# Design review of a minibinder against an ABC-type dipeptide transporter

The target was an ABC-type dipeptide transporter from Enterobacteriaceae, represented by a sequence that may be a single domain of it. Its binding site was a largely helical, nonpolar surface bordered by arginines.

Target sequence: MRRVRGADLAMIFQEPMTSLNPVFTIGEQIAESLRLHQGLGREEALRAAKRMLDQVRIPQAEEMLSRYPHQLSGGMRTRVMIAMALSCRPAGVDSR

Starting binder, 92 residues: PTAHDRAMANPDPQAFLALTTGDGQAEAREIVQILADQIKKRPDDDYMLRVGFMILPELAKAVGVSPSHPKHLRFRERIMEYFEDVVRAKHQ

Here is the predicted structure of the unmutated complex.
Amino acid sequence: MRRVRGADLAMIFQEPMTSLNPVFTIGEQIAESLRLHQGLGREEALRAAKRMLDQVRIPQAEEMLSRYPHQLSGGMRTRVMIAMALSCRPAGVDSR
Amino acid sequence: PTAHDRAMANPDPQAFLALTTGDGQAEAREIVQILADQIKKRPDDDYMLRVGFMILPELAKAVGVSPSHPKHLRFRERIMEYFEDVVRAKHQ
């Protein structure tokens, strides 16, 4: 099975679900995405939201949960966008 | 070939990113490593490759590469080639 080269991927995948809503905290948005896309319950989604931020190496992830998008540096914003993308991933590919 | 050309050909993106200007270079290197680590976790799932593609404009912005500049295309190609190599290494 042949993989598409990186330039071809760049042309195909331009629709990110990574827009941050300015009126919600980072934690609220990630938790909501986890509930919608991964089927997590409310409390489990909150715990998983922190774990998503840990996976993108945000220091003090607990504190980040209560911040708003305008409080983020550009690098932190990019990491949160990656965490949001992780939260949108369907749970079905690897059931482990 | 110049030092620039050798760095652009280096399979390790850290050498390529070291040629960028702007104060976001270290942040971009860490973000690339974060994505590589996620790809290694599930190498047969293209989702994280798609995420890597989605964040390329933000990476380019962080390291001072204008989206309209010819270097932007080479930057995107180099980063995606690295992510694809990570996938191949984990696929056996």

The starting binder engaged the site through helices 3 and 4. A script chose the mutations, applying each to the best design so far, called the incumbent. Nothing was made or tested in a laboratory, so all structures and outcomes are computed predictions.

## 1. Methionine in place of Tyr47

Binder Tyr47, in helix 4, hydrogen-bonded to the backbone of target Ala85 and lay against that residue and Arg89. With methionine there, predicted binding weakened, and the starting design remained the incumbent.

Methionine touched target Met17 and Ala85 but made no backbone hydrogen bond, a likely cause of the decline. The bond from binder Gln38 to target Gln55 also disappeared.

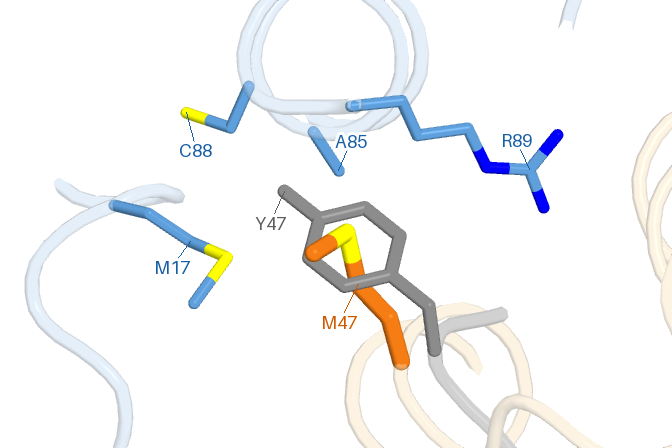
Methionine in place of Tyr47, with the old side chain gray, the new one orange, and target Met17, Ala85, Cys88 and Arg89 blue. Dashes in these pictures mark polar contacts in a single prediction; only those that persist from model to model count as bonds in the text.

## 2. Isoleucine in place of Tyr47

The same tyrosine, with its bond to target Ala85, gave way to a branched side chain. Relative to the incumbent, isoleucine made a poorer predicted binder and was dropped.

It touched only target Arg89, and binder Gln38 again lost its hydrogen bond. Neighboring binder residues gained nonpolar contacts, which suggested that packing alone could not replace the lost bonds.

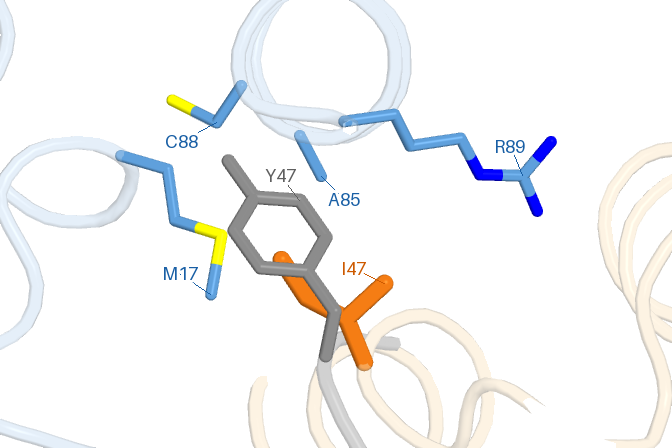
Isoleucine in place of Tyr47, with target Met17, Ala85, Cys88 and Arg89.

## 3. Aspartate in place of Glu84

Binder Glu84, in helix 5, had no lasting contact with the target. Aspartate moved predicted binding in neither direction, and the incumbent stayed. The shorter side chain kept the charge and also lay outside the interface, which probably explained the tolerance.

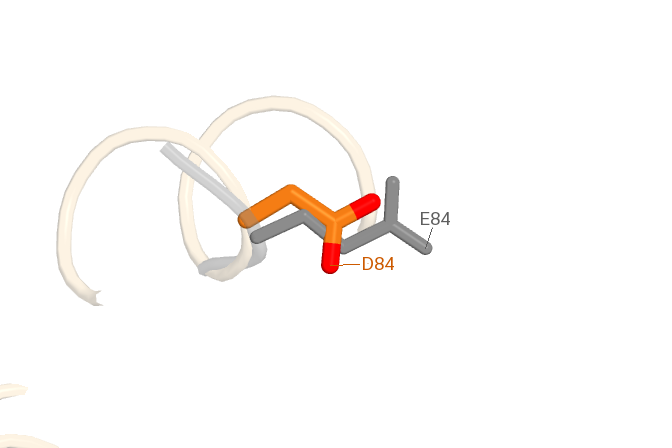
Aspartate in place of Glu84, with no target residue close enough to draw.

## 4. Valine in place of Arg42

Binder Arg42, in the loop between helices 3 and 4, rested against target Arg89, bringing like charges together. The prediction placed valine above the incumbent, and this design took over.

Valine still touched Arg89, so relief of charge repulsion was a plausible reason. The pose also shifted, bringing binder Ile34 onto target Arg79 and binder Ile55 onto target Ile82. The gain came despite losing binder Gln38's hydrogen bond and the salt bridge from binder Asp45 to target Arg89.

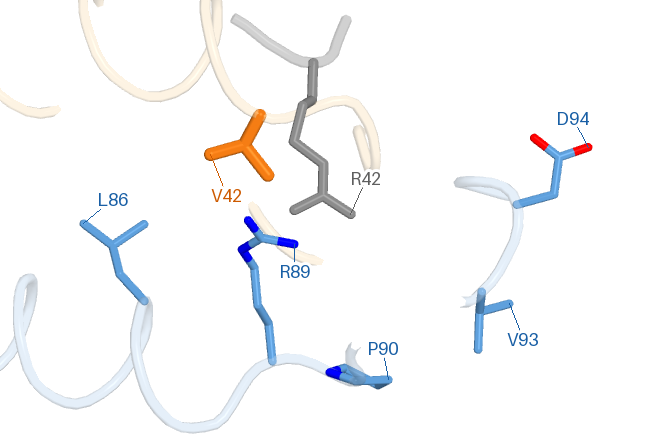
Valine in place of Arg42, with target Leu86, Arg89, Pro90, Val93 and Asp94.

## 5. Leucine in place of Ile55

In the new incumbent, Ile55 of helix 4 sat against target Thr78 and Ile82. With leucine, modelled binding weakened, so isoleucine was kept.

The pose shifted, and leucine reached only Ile82. Since these side chains are the same size, the position of the branch probably mattered to the fit.

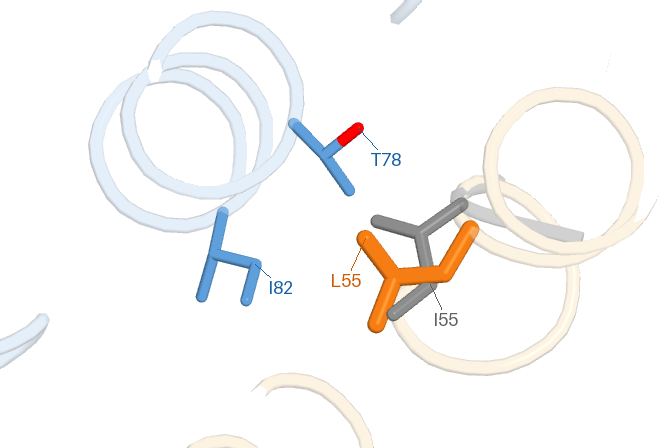
Leucine in place of Ile55, with target Thr78 and Ile82.

## 6. Methionine in place of Leu35

Binder Leu35, in helix 3, only grazed target Ile82. Methionine made an equivalent predicted binder and was not adopted. It lay more fully against Ile82, but the cost of ordering a flexible side chain may have offset that contact.

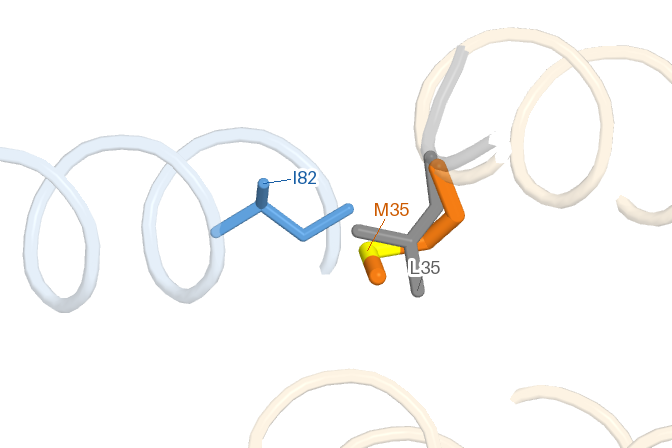
Methionine in place of Leu35, with target Ile82.

## 7. Phenylalanine in place of His72

Binder His72, in helix 5, made no persistent target contact. Phenylalanine moved predicted binding upward, and the design, which also carried Val42, became the incumbent.

Phenylalanine had no steady partner on the target either, so direct contact did not explain the gain. The pose shifted: binder Ile55 traded target Thr78 for Met81, while binder Glu58 and Ala62 reached target Met81 and Gly74, respectively. The nonpolar ring may have altered the binder's own packing and reseated helix 4.

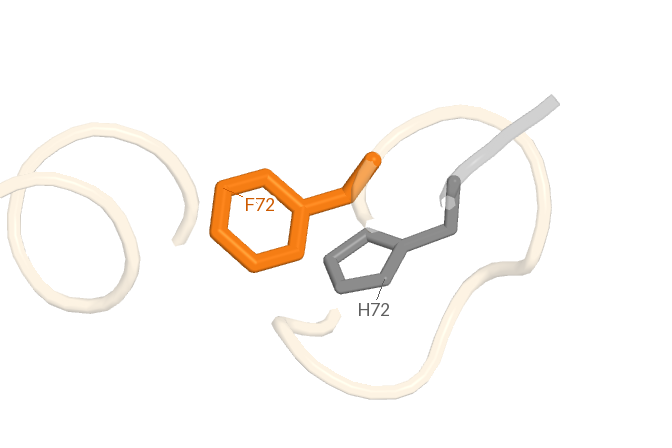
Phenylalanine in place of His72, with no target residue close enough to draw.

## 8. Aspartate in place of Ile31

Binder Ile31, in helix 3, pressed against target Thr78. The prediction placed aspartate far below the incumbent, and it was rejected.

No reliable pose emerged, so its contacts could not be read. Putting a charge where a nonpolar side chain had fitted may have both spoiled the packing and imposed a cost for shedding water.

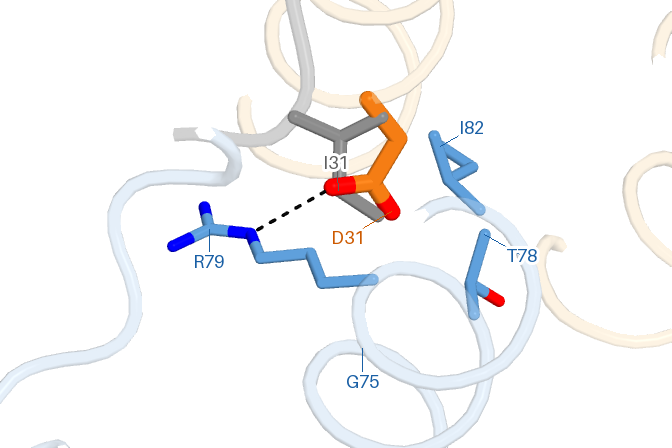
Aspartate in place of Ile31, with target Gly75, Thr78, Arg79 and Ile82.

## 9. Asparagine in place of Gln33

Binder Gln33, in helix 3, just brushed target Arg57. With asparagine, predicted binding held steady, and the incumbent stood. The shorter amide hydrogen-bonded to Arg57, but probably gained little because water competes for such bonds at an interface's edge.

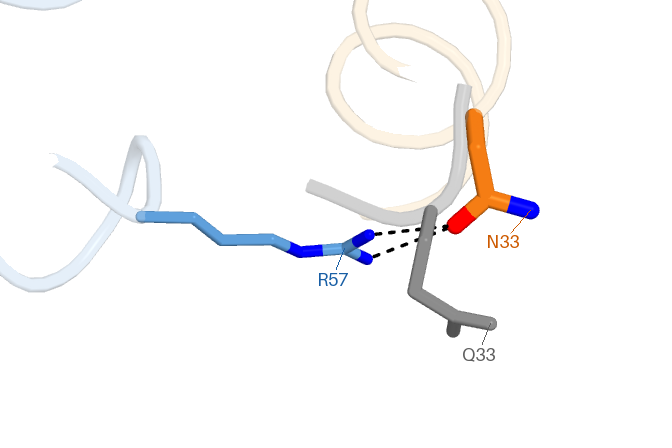
Asparagine in place of Gln33, with target Arg57.

## 10. Arginine in place of Tyr47

Binder Tyr47 still bonded to the backbone of target Ala85 and leaned on Arg89. Relative to the incumbent, arginine made an equivalent predicted binder and was not carried forward.

Arginine hydrogen-bonded to the backbone of target Ala85 and Cys88 and touched Pro90, while binder Val42 lost contact with target Arg89. Set beside methionine and isoleucine, which were tried on an earlier incumbent, this suggested that donating a backbone hydrogen bond mattered more than having a ring.

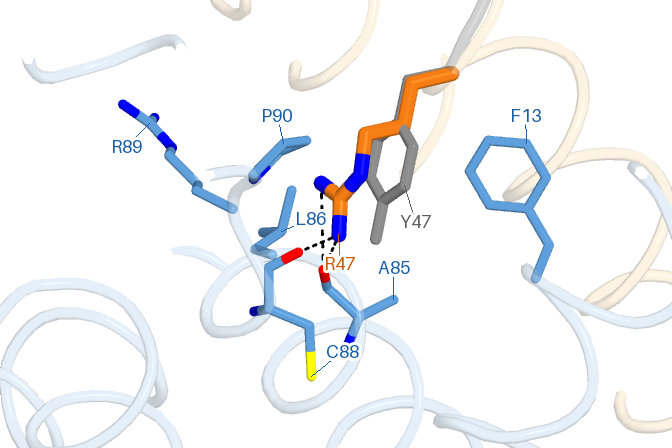
Arginine in place of Tyr47, with target Phe13, Ala85, Leu86, Cys88, Arg89 and Pro90.

## 11. Valine in place of Gln38

Binder Gln38, in helix 3, lay against target Leu86. Valine left predicted binding essentially unmoved, and glutamine stayed. Valine kept the same contact, and because glutamine had already lost its bond to target Gln55, the amide apparently had little left to contribute.

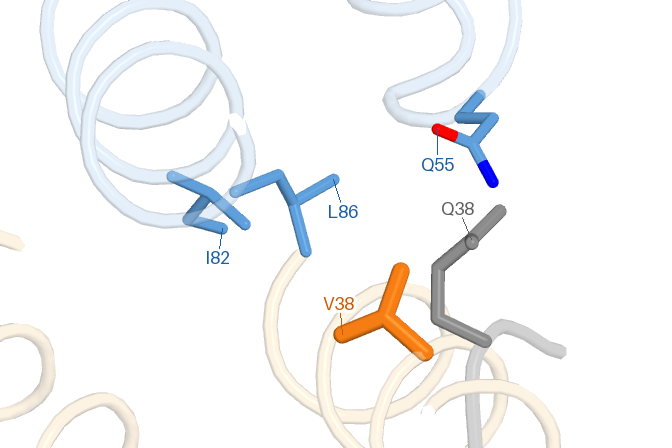
Valine in place of Gln38, with target Gln55, Ile82 and Leu86.

## 12. Phenylalanine in place of Val42

Val42, in the binder's loop, touched target Arg89. The prediction placed phenylalanine level with the incumbent, so valine was retained.

The ring settled on target Leu86 instead. That such different neutral side chains fared alike supported the idea that removing the positive charge had been the useful change.

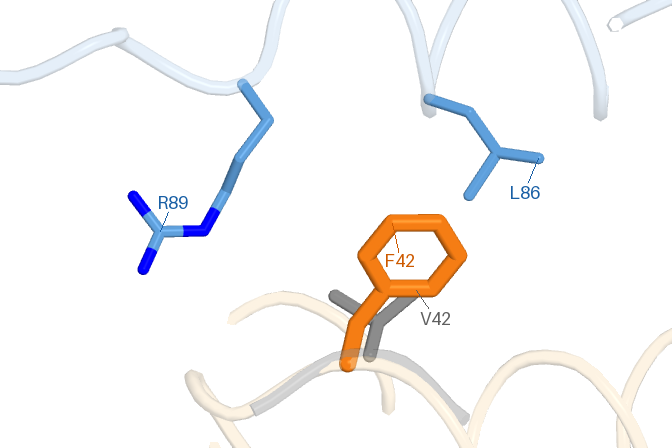
Phenylalanine in place of Val42, with target Leu86 and Arg89.

## 13. Glutamine in place of Asp37

Binder Asp37, in helix 3, formed a salt bridge with target Arg57. With glutamine, computed binding held steady, and aspartate stayed. Both the new glutamine and binder Gln33 hydrogen-bonded to Arg57, perhaps compensating for the lost charge pair.

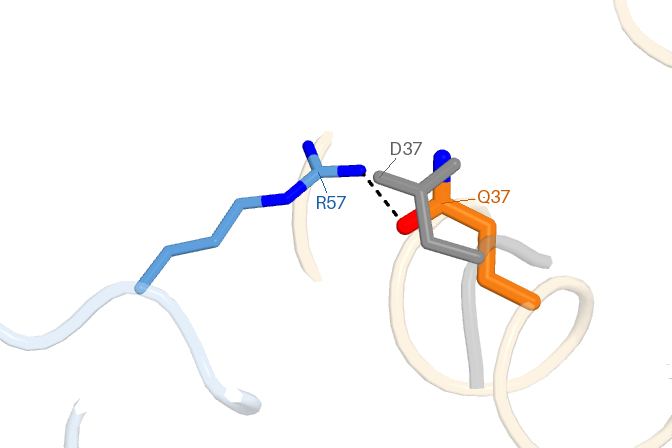
Glutamine in place of Asp37, with target Arg57.

## 14. Leucine in place of Ile31

Binder Ile31, resting on target Thr78, was exchanged for its isomer. Leucine made a far poorer predicted binder than the incumbent and was discarded.

It touched target Thr78 and Arg79, and binder Glu30 gained a salt bridge to that arginine, so the contacts did not explain the loss. Together with the aspartate result, this suggested a need for isoleucine's particular shape, beyond its nonpolar character.

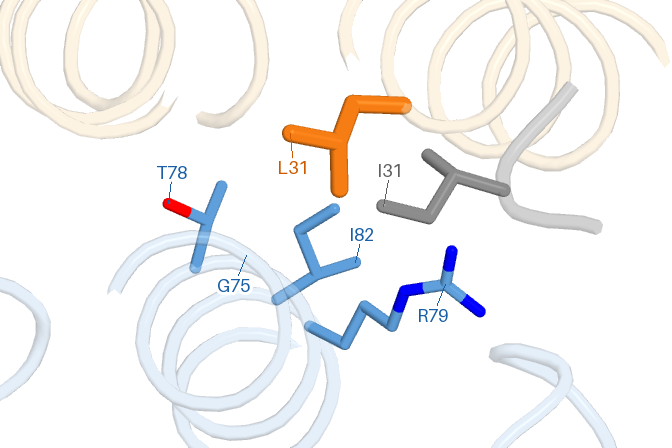
Leucine in place of Ile31, with target Gly75, Thr78, Arg79 and Ile82.

## 15. Arginine in place of Glu27

Binder Glu27, in helix 3, lay over target Gly75 and formed a salt bridge with target Arg79. Arginine moved predicted binding downward, and glutamate was kept.

The new side chain only skimmed Gly75 and lost the bridge. Reversing the charge near Arg79 was the likely cause, although binder Glu30 now paired with that arginine.

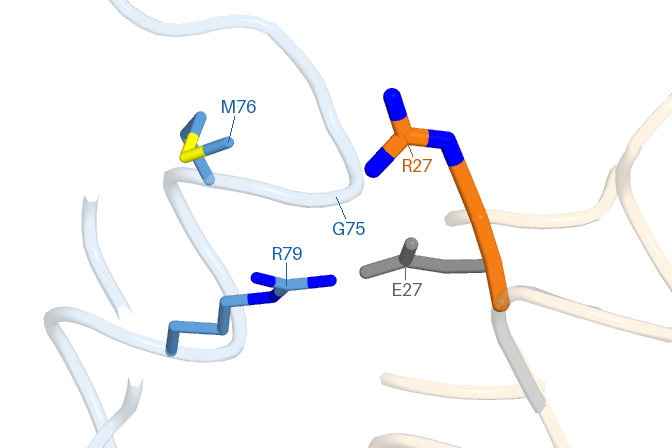
Arginine in place of Glu27, with target Gly75, Met76 and Arg79.

## 16. Aspartate in place of Pro43

Pro43, in the binder's loop, scarcely reached target Arg89. The prediction placed aspartate level with the incumbent, which stayed. Its own contact was just as marginal, and a new salt bridge from binder Asp44 to target Arg89 brought no evident benefit, perhaps because it was exposed to water.

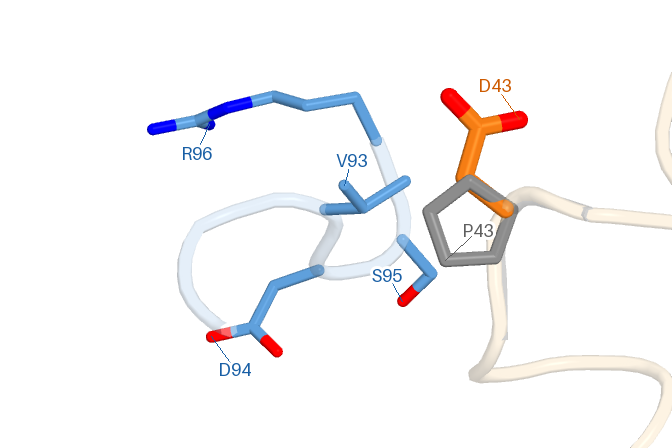
Aspartate in place of Pro43, with target Val93, Asp94, Ser95 and Arg96.

## 17. Asparagine in place of Asp44

In the incumbent, loop residue Asp44 had no stable target contact. With asparagine, predicted binding held steady, and the mutation was set aside. The amide found no partner either, suggesting that this charge was dispensable.

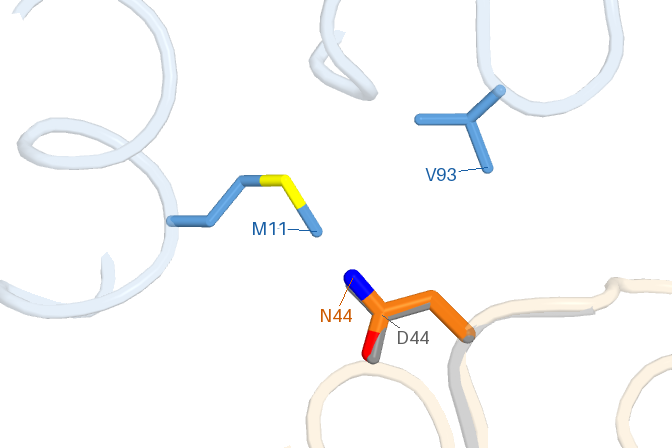
Asparagine in place of Asp44, with target Met11 and Val93.

## 18. Glutamate in place of Pro43

Binder Pro43, in glancing contact with target Arg89, was replaced by a longer acid. Glutamate made an equivalent predicted binder, so proline remained. It merely grazed target Arg96 and, like aspartate, seemed too peripheral to matter.

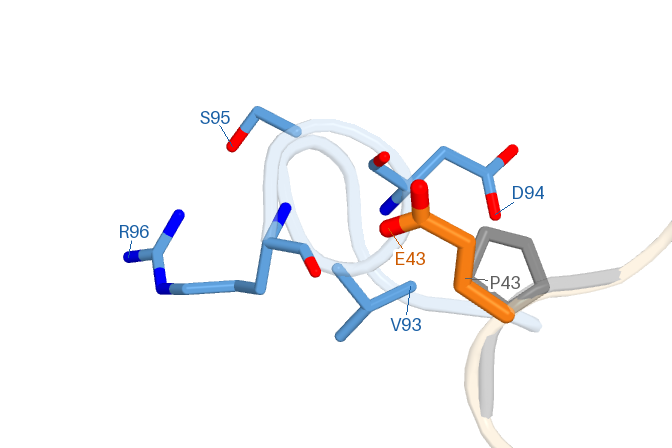
Glutamate in place of Pro43, with target Val93, Asp94, Ser95 and Arg96.

## 19. Arginine in place of Ala26

Binder Ala26, in helix 3, had no consistent target contact. Arginine shifted predicted binding neither up nor down and was not adopted. It too stayed clear of the target, probably explaining why a positive charge was tolerated here but not at neighboring position 27.

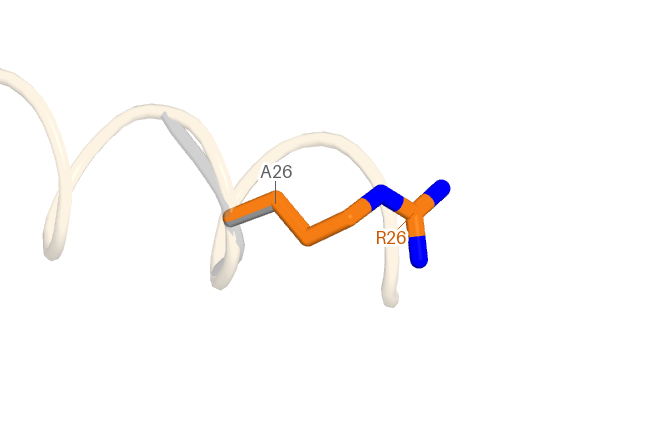
Arginine in place of Ala26, with no target residue close enough to draw.

## The final design and what the predictions favor

The best overall was design 7, with valine in place of Arg42 and phenylalanine in place of His72. It was predicted to bind far better than the start, and its interface was modelled with confidence.

Final binder: PTAHDRAMANPDPQAFLALTTGDGQAEAREIVQILADQIKKVPDDDYMLRVGFMILPELAKAVGVSPSHPKFLRFRERIMEYFEDVVRAKHQ

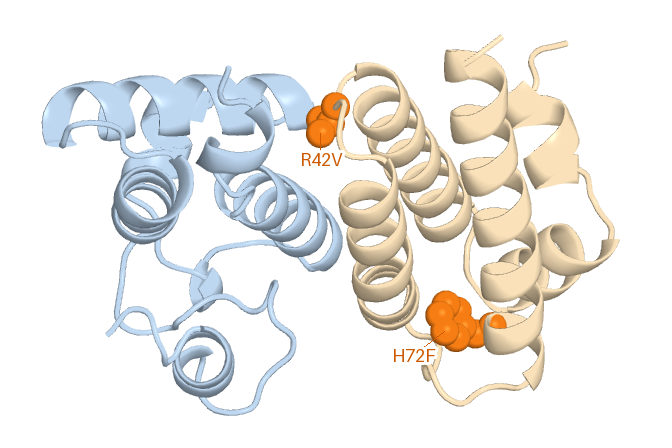
The whole final complex, with the target pale blue, the binder pale orange and the side chains that differ from the start as orange spheres.

Helices 3 and 4 carried the interface. In helix 3, binder Ile31 met target Thr78, Ile34 met target Val56, Arg57 and Arg79, and Leu35 met target Ile82. In helix 4, binder Tyr47, Met48 and Val51 covered target Ala85 and Leu86, while Ile55 met target Thr18, Met81 and Ile82. Around this patch, binder Glu27 paired with target Arg79, and binder Glu30 and Asp37 with target Arg57.

On the binder, the predictions favor isoleucine at 55 and especially at 31, glutamate at 27, and a long hydrogen-bond donor such as tyrosine or arginine at 47. They also favor a neutral, nonpolar residue at 42 and phenylalanine at 72, whose benefit appeared indirect. Extra polar contacts around the rim offered no clear gain. The changes to avoid are positive charges at 27 or 42, where they face target arginines, aliphatic side chains at 47, aspartate at 31, and even the seemingly conservative leucine at 31 or 55.